# Mutating a nanobody against the regulator of nucleoside diphosphate kinase

The target is the regulator of nucleoside diphosphate kinase from Alphaproteobacteria, possibly a single domain of it. The site combines a helical face, carrying both charged and hydrophobic side chains, with several neighbouring loops.

Target sequence: MSAPTSQEPPIVLDAAWSDRLEELAAVAIRRGLGTVGDRLMAEVARATVLPSAEMPADVVNIGSAVRYRDEVSGREHSVSLVLPQNVDIDRGRISVLTPVGAALIGLRTGATIGWETREGEERRLTVLEVTPAK

Starting nanobody (VHH) sequence: QVQLVESGGGLVQPGGSLRLSCAASGFTLKDDFLTWVRQAPGKGPEWIADILGSRSYYRDDSTKGRFTISRDNAKNTLYLQMTSLKPEDTALYYCTAVLAEEVYYYGKGDYRGPGTQVTVSS

Structure prediction before any mutation:
């Protein structure tokens, strides 16, 4: 129990998106957007990168529909994770360039990770279900 | 006021070339997420190419072989150079920009222009 508290779950990224995610992180860092740029850069750096054909279906990828639980409130949320140009809040499409989005990318179903709100508050989420993009 | 205005469309014969421009005002194109999208009648929007920082990305290898996305920061203008045009390329072409700060803070920040019509007659 105590051993995992200092470690984050593994991250698996699709080779189709990993370079783009790195560039997006670099942009976020250059623009001083809270800590999301540093977070995303760290995730890319530690990720296992796989060809698109080898991506597991239960890993959050660009285009995935994700159901996750906020471990503080116990509330569940359903979102689709997209690049910034595809954001559609009314349809639940959130950008990877947000605190929650950066925390979700590359996680497998069942994984729990900490994340920081825009206000600096520490939260945790658990991925409950991933539906791959078509 | 953030604005994007496309130009350079028109009627062209199969095999022809066009260079589309997207002039931006109210923000600087550098380091933002810039995209060309097209929409044919009766079809959904189709992403063609985008540029982020110094890197360009294309829908597929066929698009990369015929279309080139570029940016001129001095003119604050995004371009799409199209060659070997086919009737299937007939569509309204428009550019979009996503302002990273606005997406991060507000969860939205996308802008698009009204588009420029490209018609490739057989």
């Amino acid at each position: 129990m105590s051993a995992p508290t200092s470690q984050e779950p593994p991250i698996v990224l699709d080779a189709a998106w990993s370079d783009r995610l790195e560039e997006l992180a670099a942009v976020a860092i250059r623009r001083g957007l809270g800590t999301v740029g540093d977070r995303l850069m760290a995730e890319v750096a530690r990720a296992t990168v796989l060809p698109s054909a080898e991506m597991p279906a239960d890993v959050v990828n660009i285009g995935s529909a994700v159901r996750y639980r906020d471990e503080v409130s116990g509330r569940e949320h359903s979102v689709s994770l997209v690049l910034p140009q595809n954001v559609d809040i009314d349809r639940g499409r959130i950008s990877v360039l947000t605190p929650v989005g950066a925390a979700l990318i590359g996680l497998r179903t069942g994984a729990t990770i900490g994340w920081e709100t825009r206000e600096g508050e520490e939260r945790r989420l658990t991925v409950l279900e991933v539906t791959p993009a078509k | 006021q953030v604005q994007l205005v496309e130009s350079g469309g028109g009627l062209v014969q199969p095999g022809g070339s066009l260079r589309l421009s997207c002039a931006a005002s109210g923000f600087t194109l550098k380091d933002d997420f810039l995209t060309w999208v097209r929409q044919a009648p009766g079809k959904g929007p189709e992403w063609i190419a985008d540029i982020l920082g110094s890197r360009s990305y294309y829908r597929d290898d066929s698009t990369k072989g015929r279309f080139t996305i570029s940016r001129d920061n001095a003119k604050n203008t995004l371009y799409l150079q199209m060659t070997s045009l086919k009737p299937e390329d007939t569509a309204l072409y428009y550019c979009t920009a996503v302002l990273a700060e606005e997406v991060y803070y507000y969860g939205k920040g996308d802008y698009r222009g009204p588009g420029t019509q490209v018609t490739v007659s057989s």

Numbering is sequential along each chain and follows no antibody scheme. All structures and outcomes here are computed predictions, and real binding may differ.

In the starting model, the binder's CDR1 pairs D31 and D32 with target R30 and R31, and rests F33 on target Q85. In CDR2, D50 and R55 form salt bridges with target R20 and D19, while L52 and Y57 lie along the same helix. CDR3 sets V98 and V103 against target P84, E101 against target R31 and L33, and Y104 among target L33, V36, P99 and R118.

Each design makes one mutation in the parent sequence, meaning the best sequence so far.

## 1. Y105->R

Our calculations indicate that Y105->R disfavors complex formation. This CDR3 tyrosine only grazes target L33 and R118, and with arginine there is no reliable pose to inspect. A positive charge near target R118 may be unwelcome, but that is an inference. The starting sequence remains the parent.

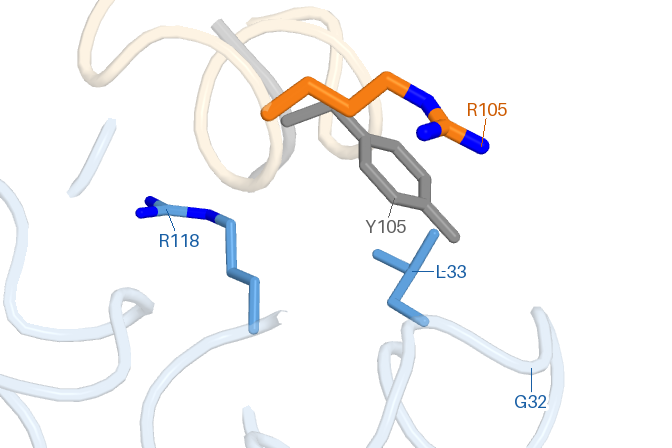
Y105->R near target G32, L33 and R118, with the old side chain in gray, the new one in orange and target residues in blue. Throughout, dashed lines are the polar contacts of just the one model drawn; the text follows the consensus of the predictions, so the two can differ.

## 2. D32->E

Predicted binding after D32->E is far better than that of the parent sequence. Either acid at this CDR1 position forms a salt bridge with target R31, so the gains appear elsewhere. Binder D31 adds a backbone hydrogen bond to target R31, binder F33 reaches target L97, and binder R55 pairs with target E23. Glutamate's extra methylene probably lets the loop settle while keeping its charge pair. E32 is carried forward.

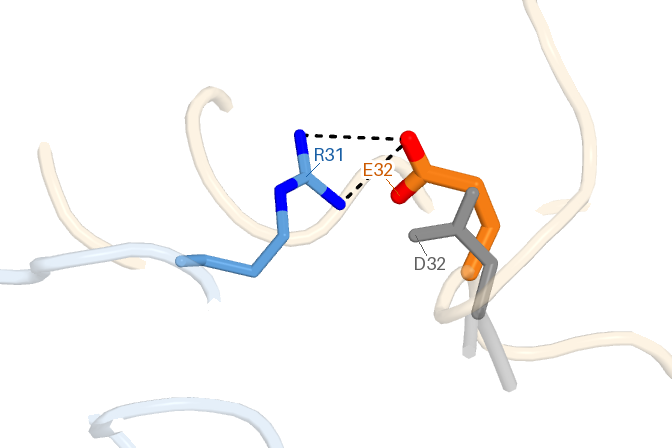
D32->E beside target R31.

## 3. Y105->M

Y105->M is predicted to weaken binding. Methionine keeps the faint contact with target R118 but not the one with L33. Nearby, binder E101 loses its salt bridge to target R31, and binder V103 and Y104 come away from target V87 and T98. Since arginine also fares worse, the tyrosine may serve mainly to brace CDR3. It stays.

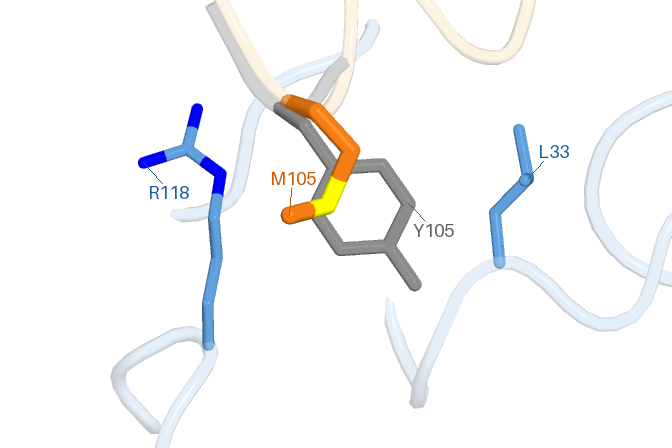
Y105->M with target L33 and R118.

## 4. Y57->F

In our calculations, Y57->F favors complex formation. Tyrosine at this CDR2 position lies against target R20 alone, whereas phenylalanine covers D19, R20 and E23. Without its hydroxyl, the ring presumably fits better over the aliphatic parts of these charged residues.

The neighbours adjust as well. Binder S54 gains a backbone hydrogen bond to target E23, binder F33 reaches target V27, and binder L52 trades target E23 and V27 for R20. Binder R55 gives up its salt bridge to target E23. F57 joins E32 in the parent sequence.

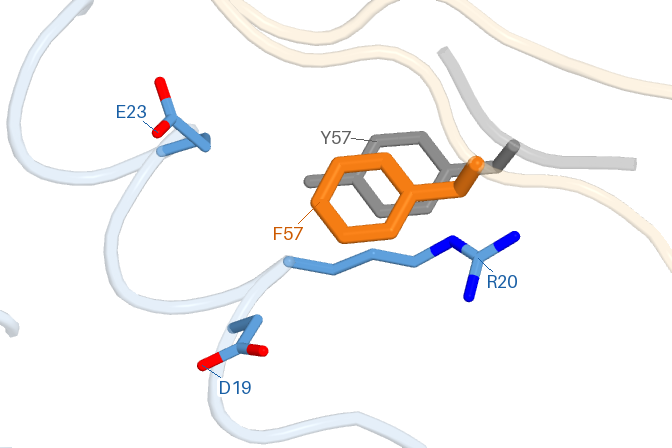
Y57->F against target D19, R20 and E23.

## 5. F33->D

Modelled binding after F33->D is far worse than the parent's. This CDR1 ring spans both halves of the site, touching target L24 and V27 on the helix and P84, Q85 and L97 in the loops. Aspartate merely brushes Q85, and hydrogen bonds from binder D31 to target R31 and from binder D50 to target Q85 disappear. A short, charged group seems poorly suited to this largely hydrophobic patch, and F33 stays.

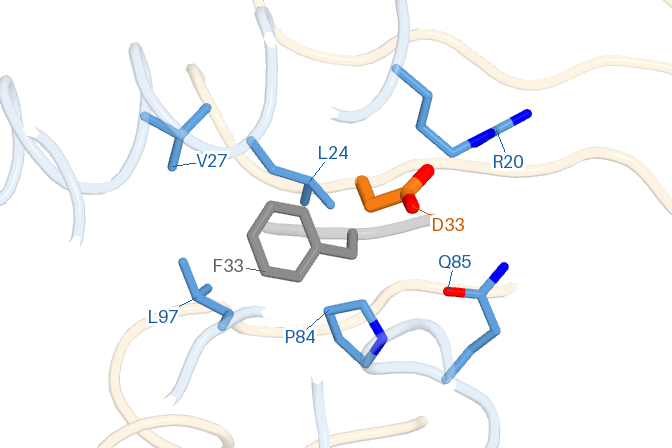
F33->D among target L24, V27, P84, Q85 and L97.

## 6. R55->H

R55->H is expected to weaken binding greatly. The CDR2 arginine lies along target D19 and E23 and forms a salt bridge with D19. Histidine, shorter and mostly neutral, offers only a hydrogen bond to E23, while binder S54 and F57 each lose an interaction with that same glutamate. Both reach and charge probably matter here, and the parent keeps R55.

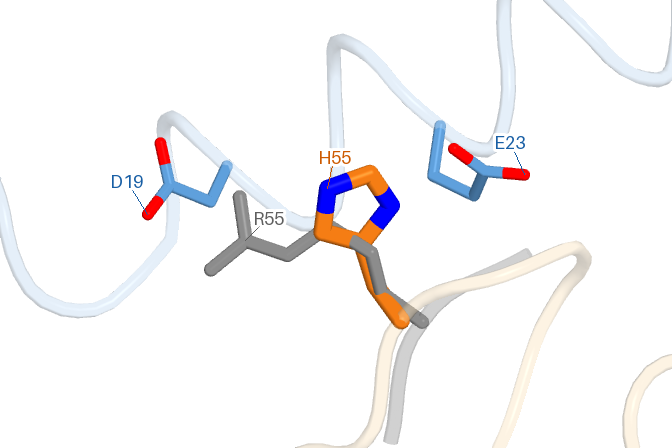
R55->H beside target D19 and E23.

## 7. F33->A

The calculations indicate that F33->A strongly disfavors the complex. Alanine makes no persistent contact where the ring touched target L24, V27, P84, Q85 and L97, and binder D31 again loses its backbone hydrogen bond to target R31. Alanine brings no charge, which suggests that losing the ring is costly in itself. The mutation is dropped.

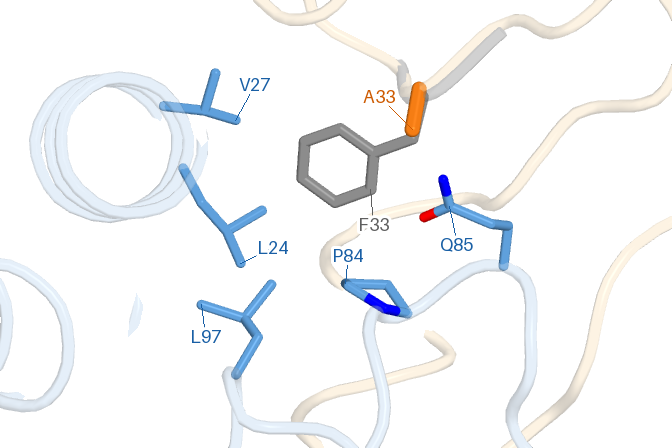
F33->A with target L24, V27, P84, Q85 and L97.

## 8. V98->I

With V98->I, computed binding falls far below that of the parent sequence. Both side chains at this CDR3 position sit against target P84 and Q85. Across the interface, binder L52 shifts from target R20 to E23 and V27, and binder S54 loses a hydrogen bond to target E23. The extra methyl group may nudge the whole nanobody, but the local contacts do not explain so large a loss. V98 stays.

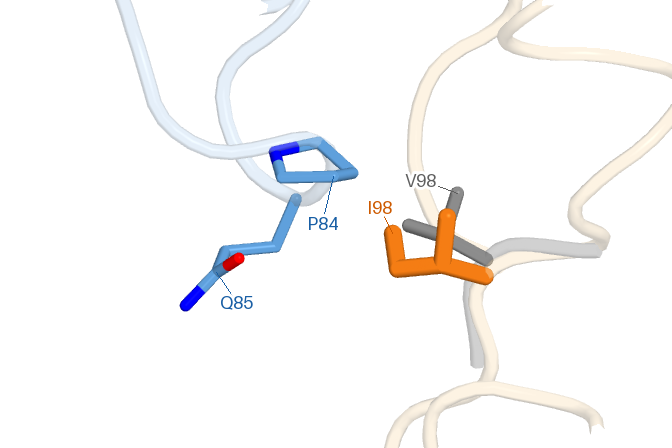
V98->I against target P84 and Q85.

## 9. G109->W

G109->W sharply weakens predicted binding. This CDR3 glycine lies at the edge of the interface, just touching target V87, and tryptophan finds no stable contact with the target. The contacts offer little explanation, though the loop may struggle to accommodate so bulky a residue. The parent is unchanged.

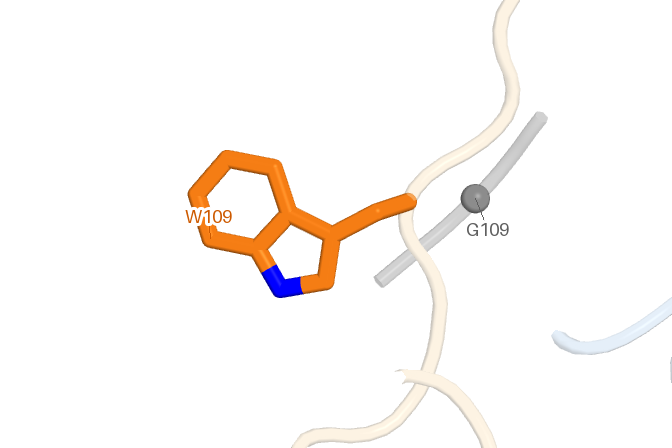
G109->W, with the old binder laid onto the new pose and no target residue close enough to draw.

## 10. Y104->L

By our calculations, Y104->L heavily disfavors complex formation. The CDR3 tyrosine nestles among target L33, V36, T98, P99 and R118, with a backbone hydrogen bond to R118. The leucine design gives no trustworthy pose, so its contacts cannot be compared. Hydrophobicity alone is apparently insufficient, and the broad, flat ring is probably what suits this surface. Y104 is retained.

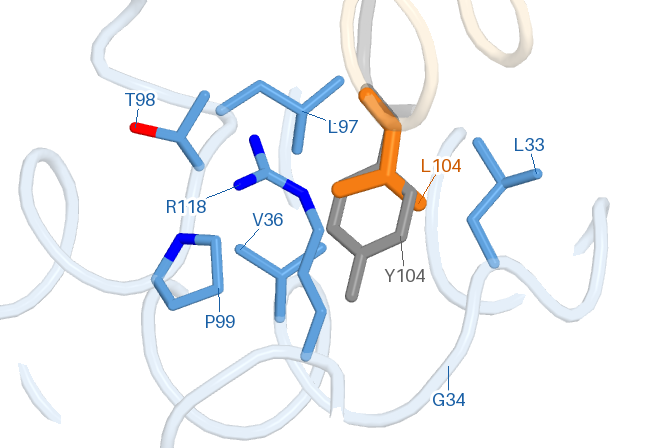
Y104->L among target L33, V36, T98, P99 and R118.

## 11. F57->L

Binding after F57->L is predicted to be much worse than the parent's. Leucine keeps target R20 but lets go of D19 and E23. Binder S54 loses a hydrogen bond to target E23, and binder F33 and Y104 lose target V27 and T98. A branched side chain seems unable to cover the helix as the ring does, so F57 remains.

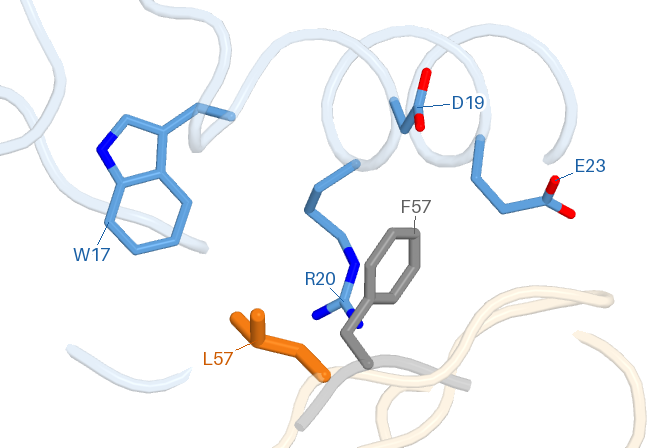
F57->L near target W17, D19, R20 and E23.

## 12. D110->P

D110->P strengthens modelled binding. Aspartate at this CDR3 position hardly reaches target Q85, whereas proline rests against it, with no other change in contacts. Proline supplies a nonpolar surface, removes a charge and restricts the backbone, and any of these could contribute. P110 joins E32 and F57 in the parent sequence.

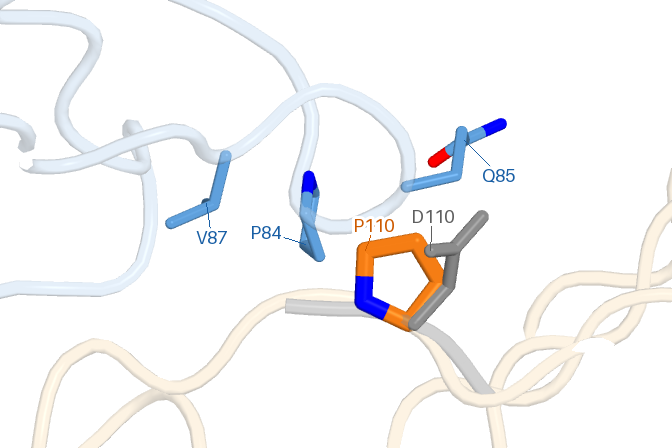
D110->P beside target P84, Q85 and V87.

## 13. E101->S

Our calculations find E101->S roughly neutral toward complex formation. The CDR3 glutamate forms a salt bridge with target R31 and touches L33, and serine replaces both interactions with a hydrogen bond to R31. The charge may be dispensable because binder E32 already pairs with that arginine. With no clear gain, the parent keeps E101.

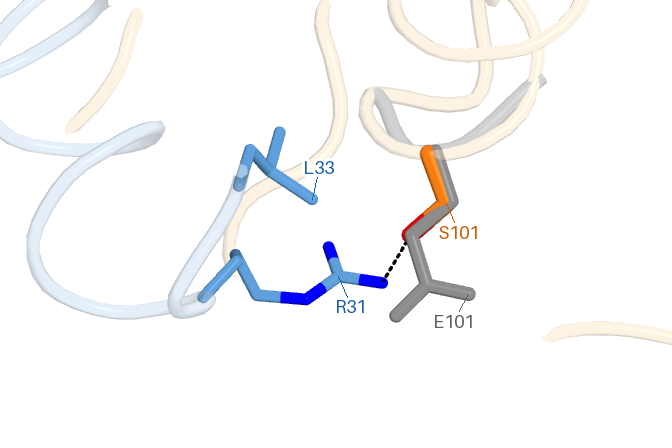
E101->S with target R31 and L33.

## 14. G109->P

Expected binding after G109->P is on par with that of the parent sequence. Proline makes fuller contact with target V87 than glycine does, and target R31 gains a backbone hydrogen bond with binder K30 and packing from binder E101. These additions bring no clear benefit, although the position appears to tolerate a compact residue better than tryptophan. G109 stays.

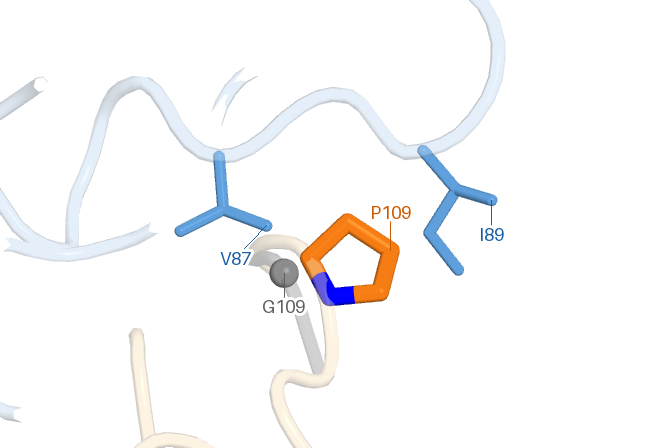
G109->P near target V87 and I89.

## 15. V98->N

V98->N leaves predicted binding essentially unchanged. Valine lies against target P84 and Q85, while asparagine keeps the packing with P84 and hydrogen bonds to the backbone of both. Polar bonds plausibly make up for the lost nonpolar contact. Given the isoleucine result, fit seems to matter more here than hydrophobicity. The parent retains V98.

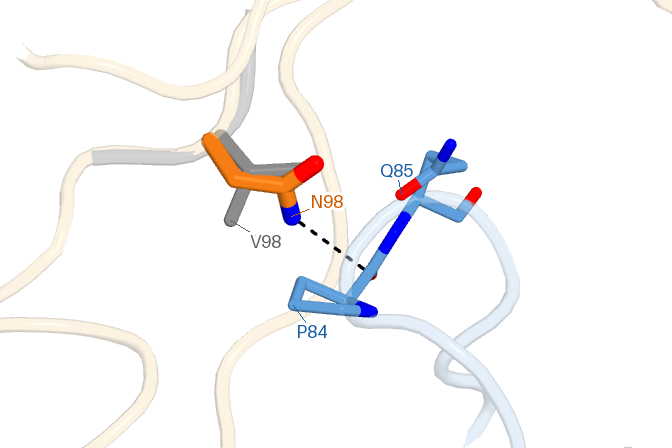
V98->N beside target P84 and Q85.

## 16. F57->I

The calculations show F57->I strongly disfavoring the complex. Like leucine, isoleucine holds target R20 but loses D19 and E23. Binder L52 and R55 pick up packing and a salt bridge with target E23, but do not make up the difference. Both aliphatic replacements thus point to a preference for the flat ring, and F57 stays.

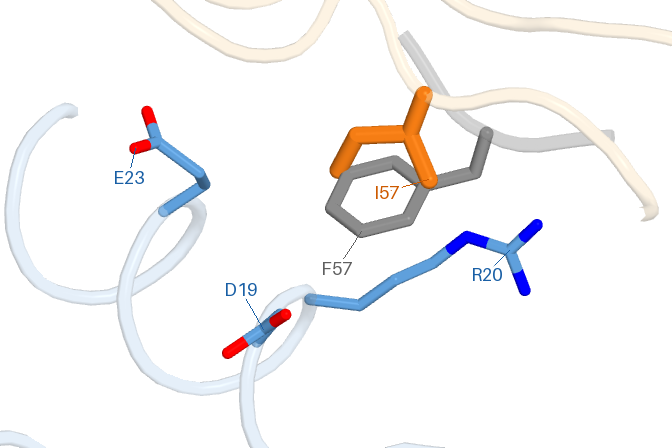
F57->I with target D19, R20 and E23.

## 17. F33->Y

Computed binding after F33->Y is worse than the parent's. Phenylalanine here touches target L24, V27, P84 and L97, while tyrosine contacts only P84 and Q85. Target Q85 swaps its hydrogen bond with binder D50 for one with binder T35. Binder S54 also loses a hydrogen bond to target E23, and binder V103 leaves target P84. The hydroxyl probably draws the ring away from the hydrophobic patch, and the mutation is not kept.

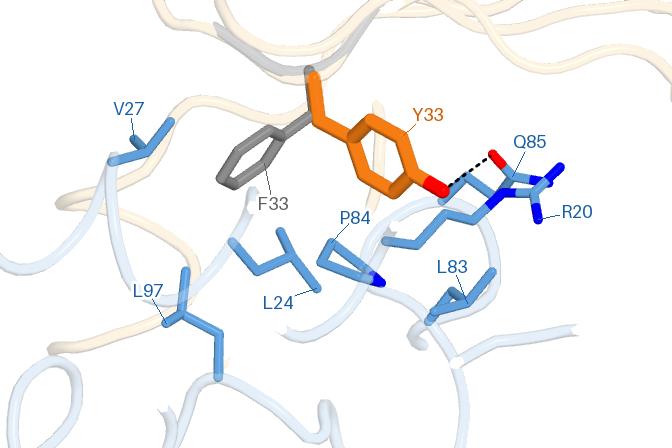
F33->Y among target L24, V27, P84, Q85 and L97.

## The final design

The best sequence overall is design 12, which carries D32->E, Y57->F and D110->P. It is predicted to bind far better than the starting nanobody, and its interface is modelled with confidence.

Final sequence: QVQLVESGGGLVQPGGSLRLSCAASGFTLKDEFLTWVRQAPGKGPEWIADILGSRSFYRDDSTKGRFTISRDNAKNTLYLQMTSLKPEDTALYYCTAVLAEEVYYYGKGPYRGPGTQVTVSS

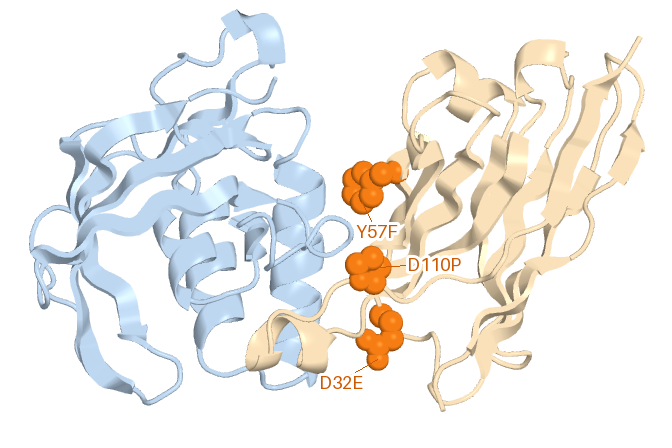
The final complex, with the target in pale blue, the binder in pale orange and the side chains that differ from the start as orange spheres.

## What this target wants from a binder

The predictions favor an interface carried by three aromatic binder residues. F33 bridges target L24, V27, P84 and L97, F57 covers target D19, R20 and E23, and Y104 occupies the surface around target L33, V36, P99 and R118. Phenylalanine is preferred to tyrosine at both 33 and 57, and every nonaromatic replacement tried at these three positions is predicted to be very costly.

Around the rings, the models favor complementary charges with enough reach: glutamate at binder position 32 for target R31, and arginine at 55 for target D19. Binder D31 and D50 add salt bridges to target R30 and R20, though neither is tested by mutation.

In CDR3, the predictions favor proline at 110, against target Q85, and tyrosine at 105 despite its slight contact. They tolerate asparagine at 98, serine at 101 and proline at 109, each tried singly. They argue against extra bulk near the target's P84 to V87 loop, whether isoleucine at binder position 98 or tryptophan at 109.